Client: The site on DNA recombination-mediator protein A mixes acidic side chains with hydrophobic patches, across several helices and an aspartate-rich loop. How does a 63-residue minibinder accommodate both?

The target is: MKYKIGVFGSAGGEAEIVKATMKSEKIGRAIATAGNIVVTGACPGLPYAAAVGAHESGGEVWGFSPLRNQKDHSKFFPDDDPRVYSKIVFVPKNFPFARDLEVTRKYRNVMSTATCDAGVIIAGRWGTMHEFCSLHDYGRVIGVLVKSGGFADELPRLLKETSKKRKAKIIFESNPVKLVNLVIGELKRRKS

The starting binder is: RKYFHKVLKKLRPRLSVRRHYDLLIAYYVAGEPTSERAVKAHLRAVAKRFPPRERRAILREAR

Here is the predicted structure of the unmutated complex.
């Protein structure tokens, strides 16, 4: 059984993201070498680093684009190499808000997170927060890479301050490979 | 910014996925130079890190 494991985090090529790039590559590689599929929002930055790590290891990568087709996707994200994706899912042409990028970004997030058996959170800002909340509401397994910056590092505090029941199993770990192994272990426990 | 994106796209078929990624990351680490002159200088400096065939392709774009 191949699990679909999303990697969600800071999108963009800023210098601060470079610091966590190696960790994200290791996460993608670990998912792939365990025989599982990496899922991303087909965006640059830390998710792209995970896609590269998975692809380099011979793994399958499914990208979920907020664009309607490959031409628009490549125009909007010119630095990413589409060879990393074994599959890209686009926004349907008949989606009522297909021309509103802010809406299609959210549509993409819903589709990508719903597809996942688990998700891994690395750093991140608003988009990553949306993906986390979706995974949580779906009752998924969620790995959080602590000491990665951004939203991921705020999650221990935020979850402690929130009194509501958790729907998801949330795993905190600073070591990328160990985090992936813990996530896969929890997925296997759920099936047994 | 725009100039580097065009060069990276042009180089893509001549680079493995790993080397294409390495070039992109080196560009971010260098502070994302924007002028054509600065991008070419960056490409000349970074080309030394690549195998001979890929190095030659990068240097061609730095002329």
């Amino acid at each position: 059984m191949k699990y679909k494991i999303g990697v969600f985090g800071s999108a963009g090529g800023e210098a601060e993201i470079v610091k966590a790039t190696m960790k994200s590559e290791k996460i993608g590689r670990a998912i792939a070498t365990a025989g599982n599929i990496v899922v991303t929002g087909a965006c640059p930055g830390l998710p792209y680093a995970a896609a590269v790590g998975a692809h380099e290891s011979g793994g399958e990568v499914w990208g979920f684009s907020p664009l309607r087709n490959q031409k628009d996707h490549s125009k909007f994200f010119p630095d990413d190499d589409p060879r990393v994706y074994s599959k890209i899912v686009f926004v349907p042409k008949n989606f009522p808000f297909a021309r509103d990028l802010e809406v299609t970004r959210k549509y993409r997030n819903v589709m990508s997170t719903a597809t996942c058996d688990a998700g891994v959170i690395i750093a991140g800002r608003w988009g990553t927060m949306h993906e986390f909340c979706s995974l949580h509401d779906y009752g998924r397994v969620i790995g959080v890479l602590v000491k990665s910056g951004g939203f991921a590092d705020e999650l221990p505090r935020l979850l402690k301050e929130t009194s509501k029941k958790r729907k998801a199993k949330i795993i905190f770990e600073s070591n990328p490979v160990k985090l992936v192994n813990l996530v896969i272990g929890e997925l296997k426990r759920r099936k047994s | 910014r725009k100039y580097f994106h065009k060069v990276l796209k042009k180089l893509r078929p001549r680079l493995s996925v790993r080397r294409h990624y390495d070039l992109l990351i080196a560009y971010y680490v260098a502070g994302e130079p924007t002028s054509e002159r600065a991008v070419k200088a960056h490409l000349r400096a970074v080309a030394k890190r690549f195998p001979p065939r890929e190095r030659r392709a990068i240097l061609r774009e730095a002329r």

Consultant: We can compare each variant with the best design so far, the parent. The structures and binding effects, however believable, are computed rather than measured.

Client: Binder I25, in helix 2, grazes target V18 and T21, while loop residue E32 grazes G13 and E14. Is I25P/E32T deleterious?

Consultant: Yes, predicted binding declines. Neither new residue holds a steady contact, and proline may disturb the helix.

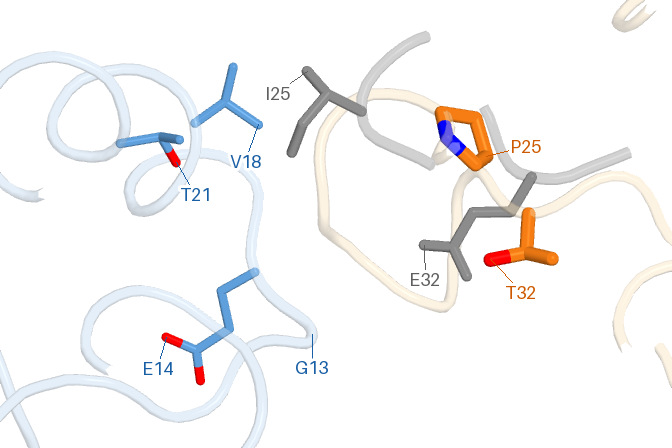
I25P/E32T near target G13, E14, V18 and T21, with old side chains gray, new ones orange and target residues blue. These views use one predicted model apiece and draw its polar contacts as dashes; the text counts only contacts that most of the models share.

Client: In helix 2, V17 rests against target H55 and R83, and L24 against D79. Should we expect V17P/L24R to improve the binder?

Consultant: Yes, improvement is expected, and this becomes the parent. P17 also reaches target D81 and V84. R24 keeps the D79 contact and adds a salt bridge to D80, plausibly suiting this acidic loop better than leucine.

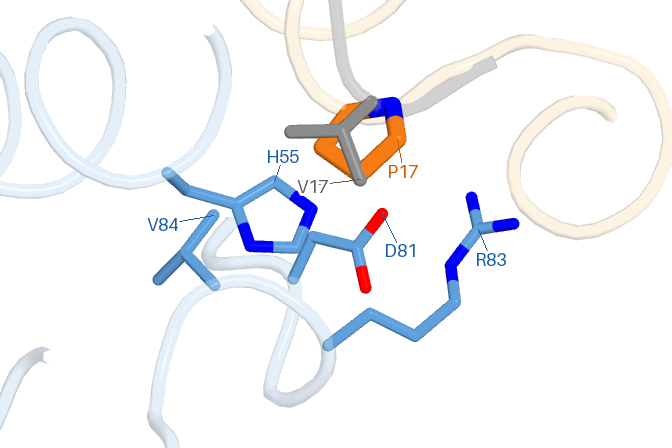
V17P beside target H55, D81, R83 and V84.

Client: P17 now occupies that patch, and E32 lies against target E14, a like charge. What is the consequence of P17K/E32P?

Consultant: Greatly reduced binding is predicted, with no reliable placement of the binder. Lysine might be unwelcome beside target R83, but that is conjecture.

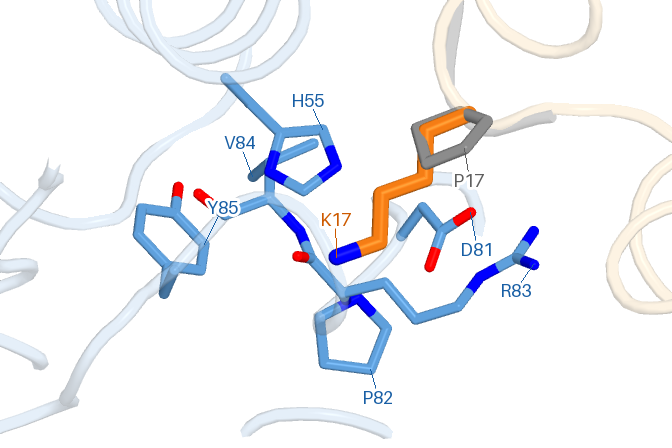
P17K, laid onto the parent's pose, near target H55, D81, R83 and V84.

Client: Helix 1's R12 hydrogen-bonds to the backbone of target P78 and D80 and touches D81 and P82. E32 still faces E14. Does R12I/E32D make a better binder?

Consultant: No, a far worse one in the prediction. I12 retains only the D81 contact and a bond from its own backbone to R83, while D32 loses touch. Branched isoleucine may fit the loop poorly, though either substitution could be responsible.

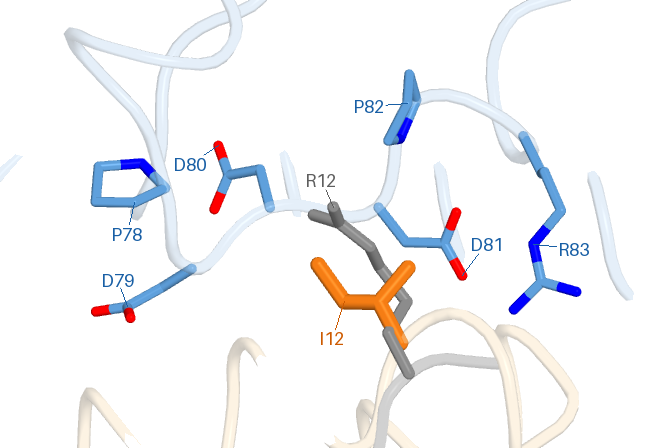
R12I against the target loop from P78 to R83.

Client: Take R12 on that loop together with P17, beside target H55 and V84. How would you characterise R12W/P17Q?

Consultant: Severely impaired binding is predicted, and no trustworthy pose emerges. Tryptophan's bulk or glutamine's polarity could be to blame.

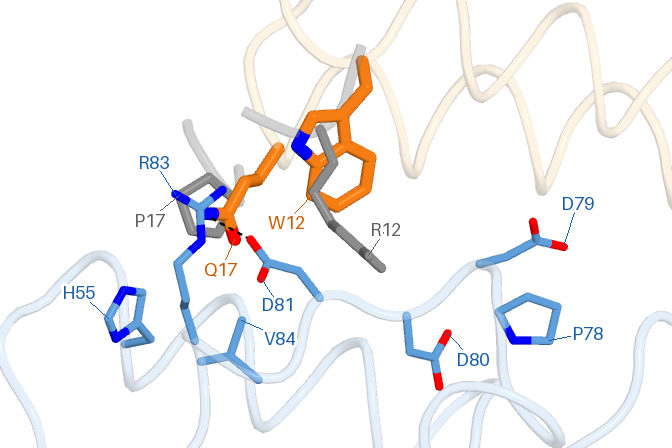
R12W/P17Q near target H55, D79, D81 and R83.

Client: Helix 2's V29 touches target V18, and E32 remains against E14. Does binding survive V29R/E32K intact?

Consultant: Yes, and it is predicted to improve, giving a new parent. R29 preserves the V18 contact, while K32 forms a salt bridge with E14. Turning repulsion into attraction is the likely benefit, although the substitutions are not separated.

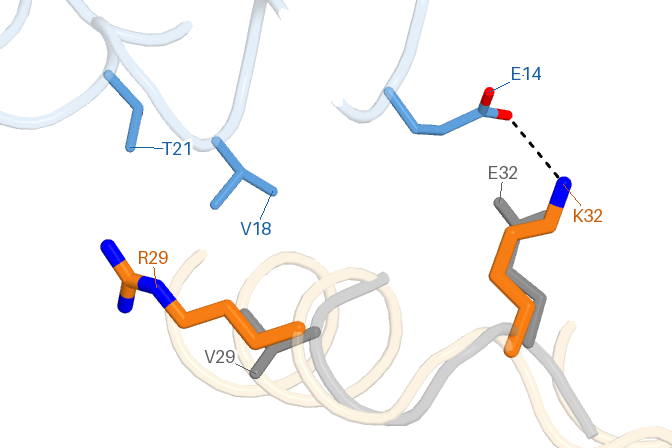
V29R/E32K near target E14, V18 and T21.

Client: Here R12 bonds to target P78 and R83 and touches D81, while P17 meets H55, D81 and R83. Is R12M/P17V deleterious?

Consultant: No, it is predicted to be advantageous, and both carry forward. M12 gives up the P78 bond but keeps the D81 contact and backbone bond to R83. The restored V17 meets H55, R83 and V84. The contacts do not clearly explain the gain.

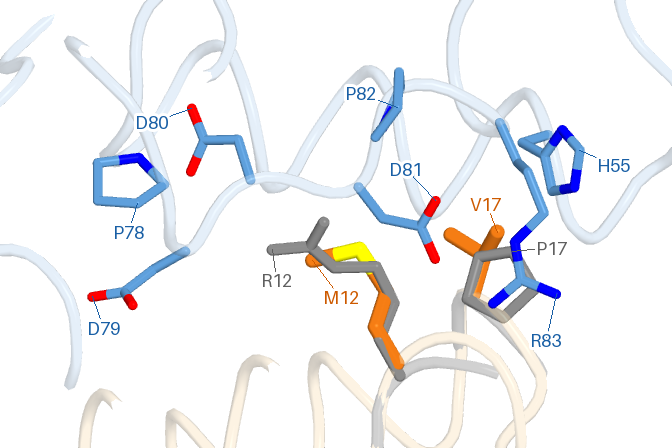
R12M/P17V near target H55, P78, D81 and R83.

Client: M12 leans on target D81, and I25 just brushes I17, V18 and T21. Should we expect improvement from M12G/I25A?

Consultant: No, expect a steep decline. G12 keeps only the backbone bond, A25 holds no steady contact, and binder Y28 loses target E14 and V18. Trimming both side chains probably costs packing, and glycine may loosen helix 1.

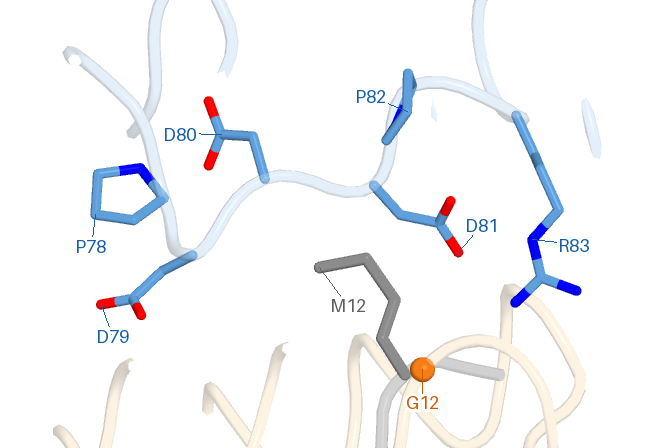
M12G beside target P78 through R83.

Client: In helix 2, H20 skims target D79 and D81. Y21 hydrogen-bonds to T21 and nestles against Y48, A49 and V52. What follows from H20R/Y21F?

Consultant: Sharply reduced binding, by prediction. R20 gains a salt bridge to D81 but approaches positive R83, and binder M12 loses its D81 contact. F21 keeps the hydrophobic contacts but lacks the hydroxyl for T21. Either change could outweigh the new bridge.

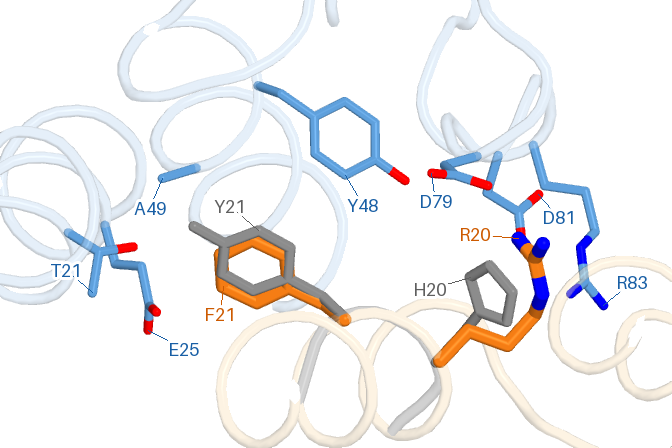
H20R/Y21F among target T21, Y48, A49, D81 and R83.

Client: Helix 2's Y28 covers target E14 and V18, and K32 pairs with E14. Does Y28E/K32E make a better binder?

Consultant: No, the prediction is a worse one. Neither glutamate holds a steady contact, and binder R29 loses V18. Target E14 probably repels the acids, and the aromatic surface is gone.

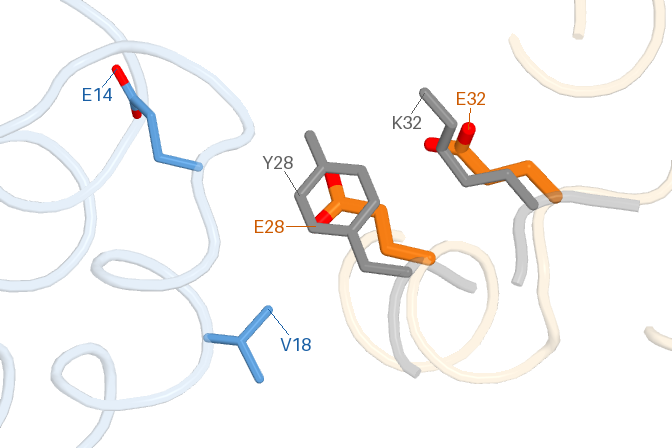
Y28E/K32E near target E14 and V18.

Client: Helix 2's R18 forms salt bridges with target E25 and E56, despite the target's R29 nearby. Y21 sits against Y48, A49 and V52. Characterise R18Y/Y21N.

Consultant: Heavily impaired binding is expected. Y18 touches V52 and E56 without either bridge. N21 keeps Y48 and V52 but loses A49 and the T21 bond. Both charge pairing and hydrophobic packing seem to suffer.

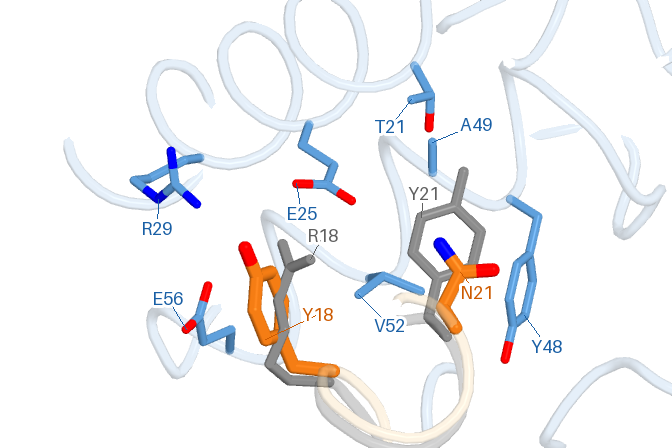
R18Y/Y21N among target T21, E25, Y48, V52 and E56.

Client: M12 touches target D81. R24 lies along D79, bonds to its backbone and pairs with D80. Does binding survive the reversion M12R/R24L intact?

Consultant: No, it is predicted to weaken. R12 regains the P78 bond and P82 contact, but L24 merely touches D79. This suggests that arginine is more useful at 24 than at 12.

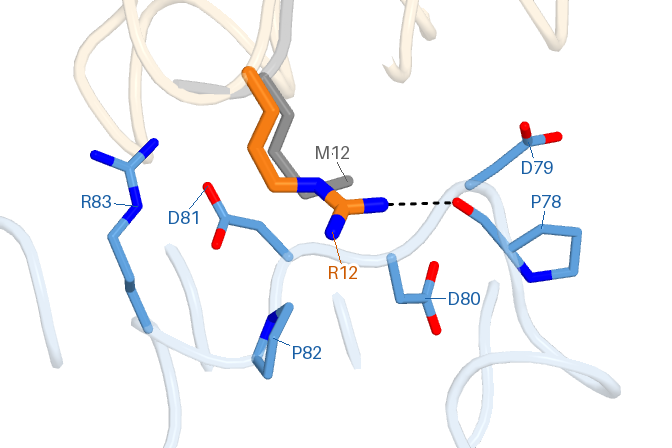
M12R beside target P78, D81, P82 and R83.

Client: Loop residue L15 bonds to target R83 through its backbone, and R24 grips D79 and D80. Is L15F/R24A deleterious?

Consultant: Yes, strongly so in the prediction. F15 keeps the backbone bond, whereas A24 has no lasting contact. That points toward the missing arginine, without clearing phenylalanine.

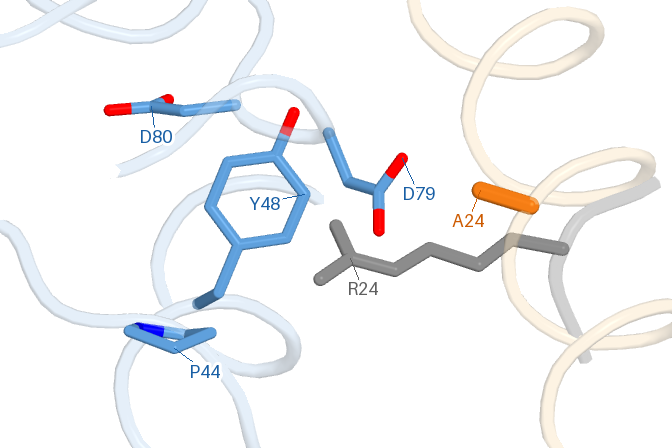
R24A near target P44, Y48, D79 and D80.

Client: With the same contacts in place, L15 to R83 and R24 to the aspartates, should we expect improvement from L15Y/R24E?

Consultant: No, expect a large decline, with no dependable pose. Glutamate facing target D79 and D80 would presumably be repelled, and tyrosine's part is unknown.

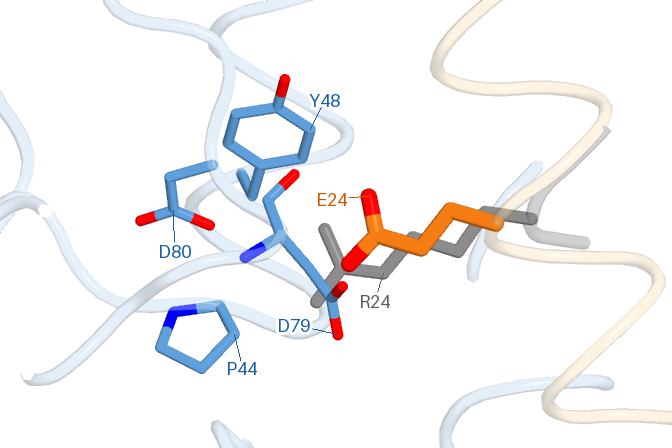
R24E near target P44, Y48, D79 and D80.

Client: V17 sits against target H55, R83 and V84, and Y28 against E14 and V18. What is the consequence of V17E/Y28I?

Consultant: Much reduced binding is predicted, and the binder's placement is uncertain. Lysine, glutamine and glutamate at 17 all accompany that result, hinting at a need for a compact nonpolar residue, though each comes with another substitution.

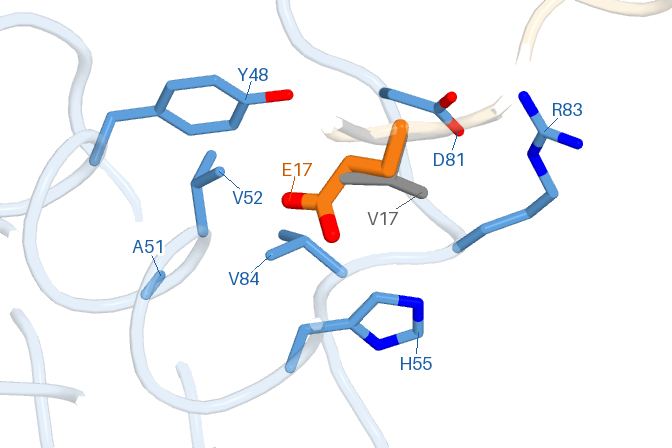
V17E, laid onto the parent's pose, near target H55, D81, R83 and V84.

Client: Which design comes out best overall?

Consultant: The one carrying R12M/L24R/V29R/E32K, with valine restored at 17. Its predicted binding is far better than the starting design's, and its modelled interface is confident.

Its sequence is: RKYFHKVLKKLMPRLSVRRHYDLRIAYYRAGKPTSERAVKAHLRAVAKRFPPRERRAILREAR

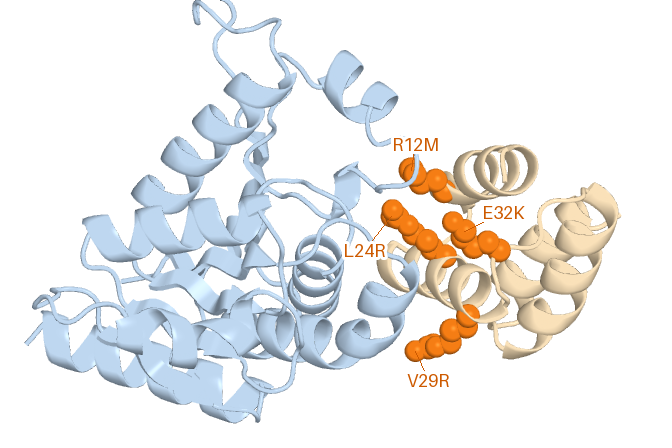
The final complex, target pale blue and binder pale orange, with side chains that differ from the start as orange spheres.

Client: So what does this target want from a binder?

Consultant: The predictions favor positive side chains facing its acids: binder R18 at E25 and E56, R24 at D79 and D80, and K32 at E14. Between these, they favor Y21 against target Y48, A49 and V52, with its hydroxyl toward T21, and Y28 and R29 over V18. Position 17 appears to suit valine or proline. At the target's loop, binder H5 and L8 meet D79, M12 covers D81, and the backbones of 12 and 15 bond to R83.

Since the substitutions come in pairs, individual preferences remain inferences. The predictions argue against acids at 24, 28 or 32, long polar residues at 17, proline at 25, and stripping the side chains at 12 or 24. Extra positive charge is not automatically favored, particularly near the target's R83.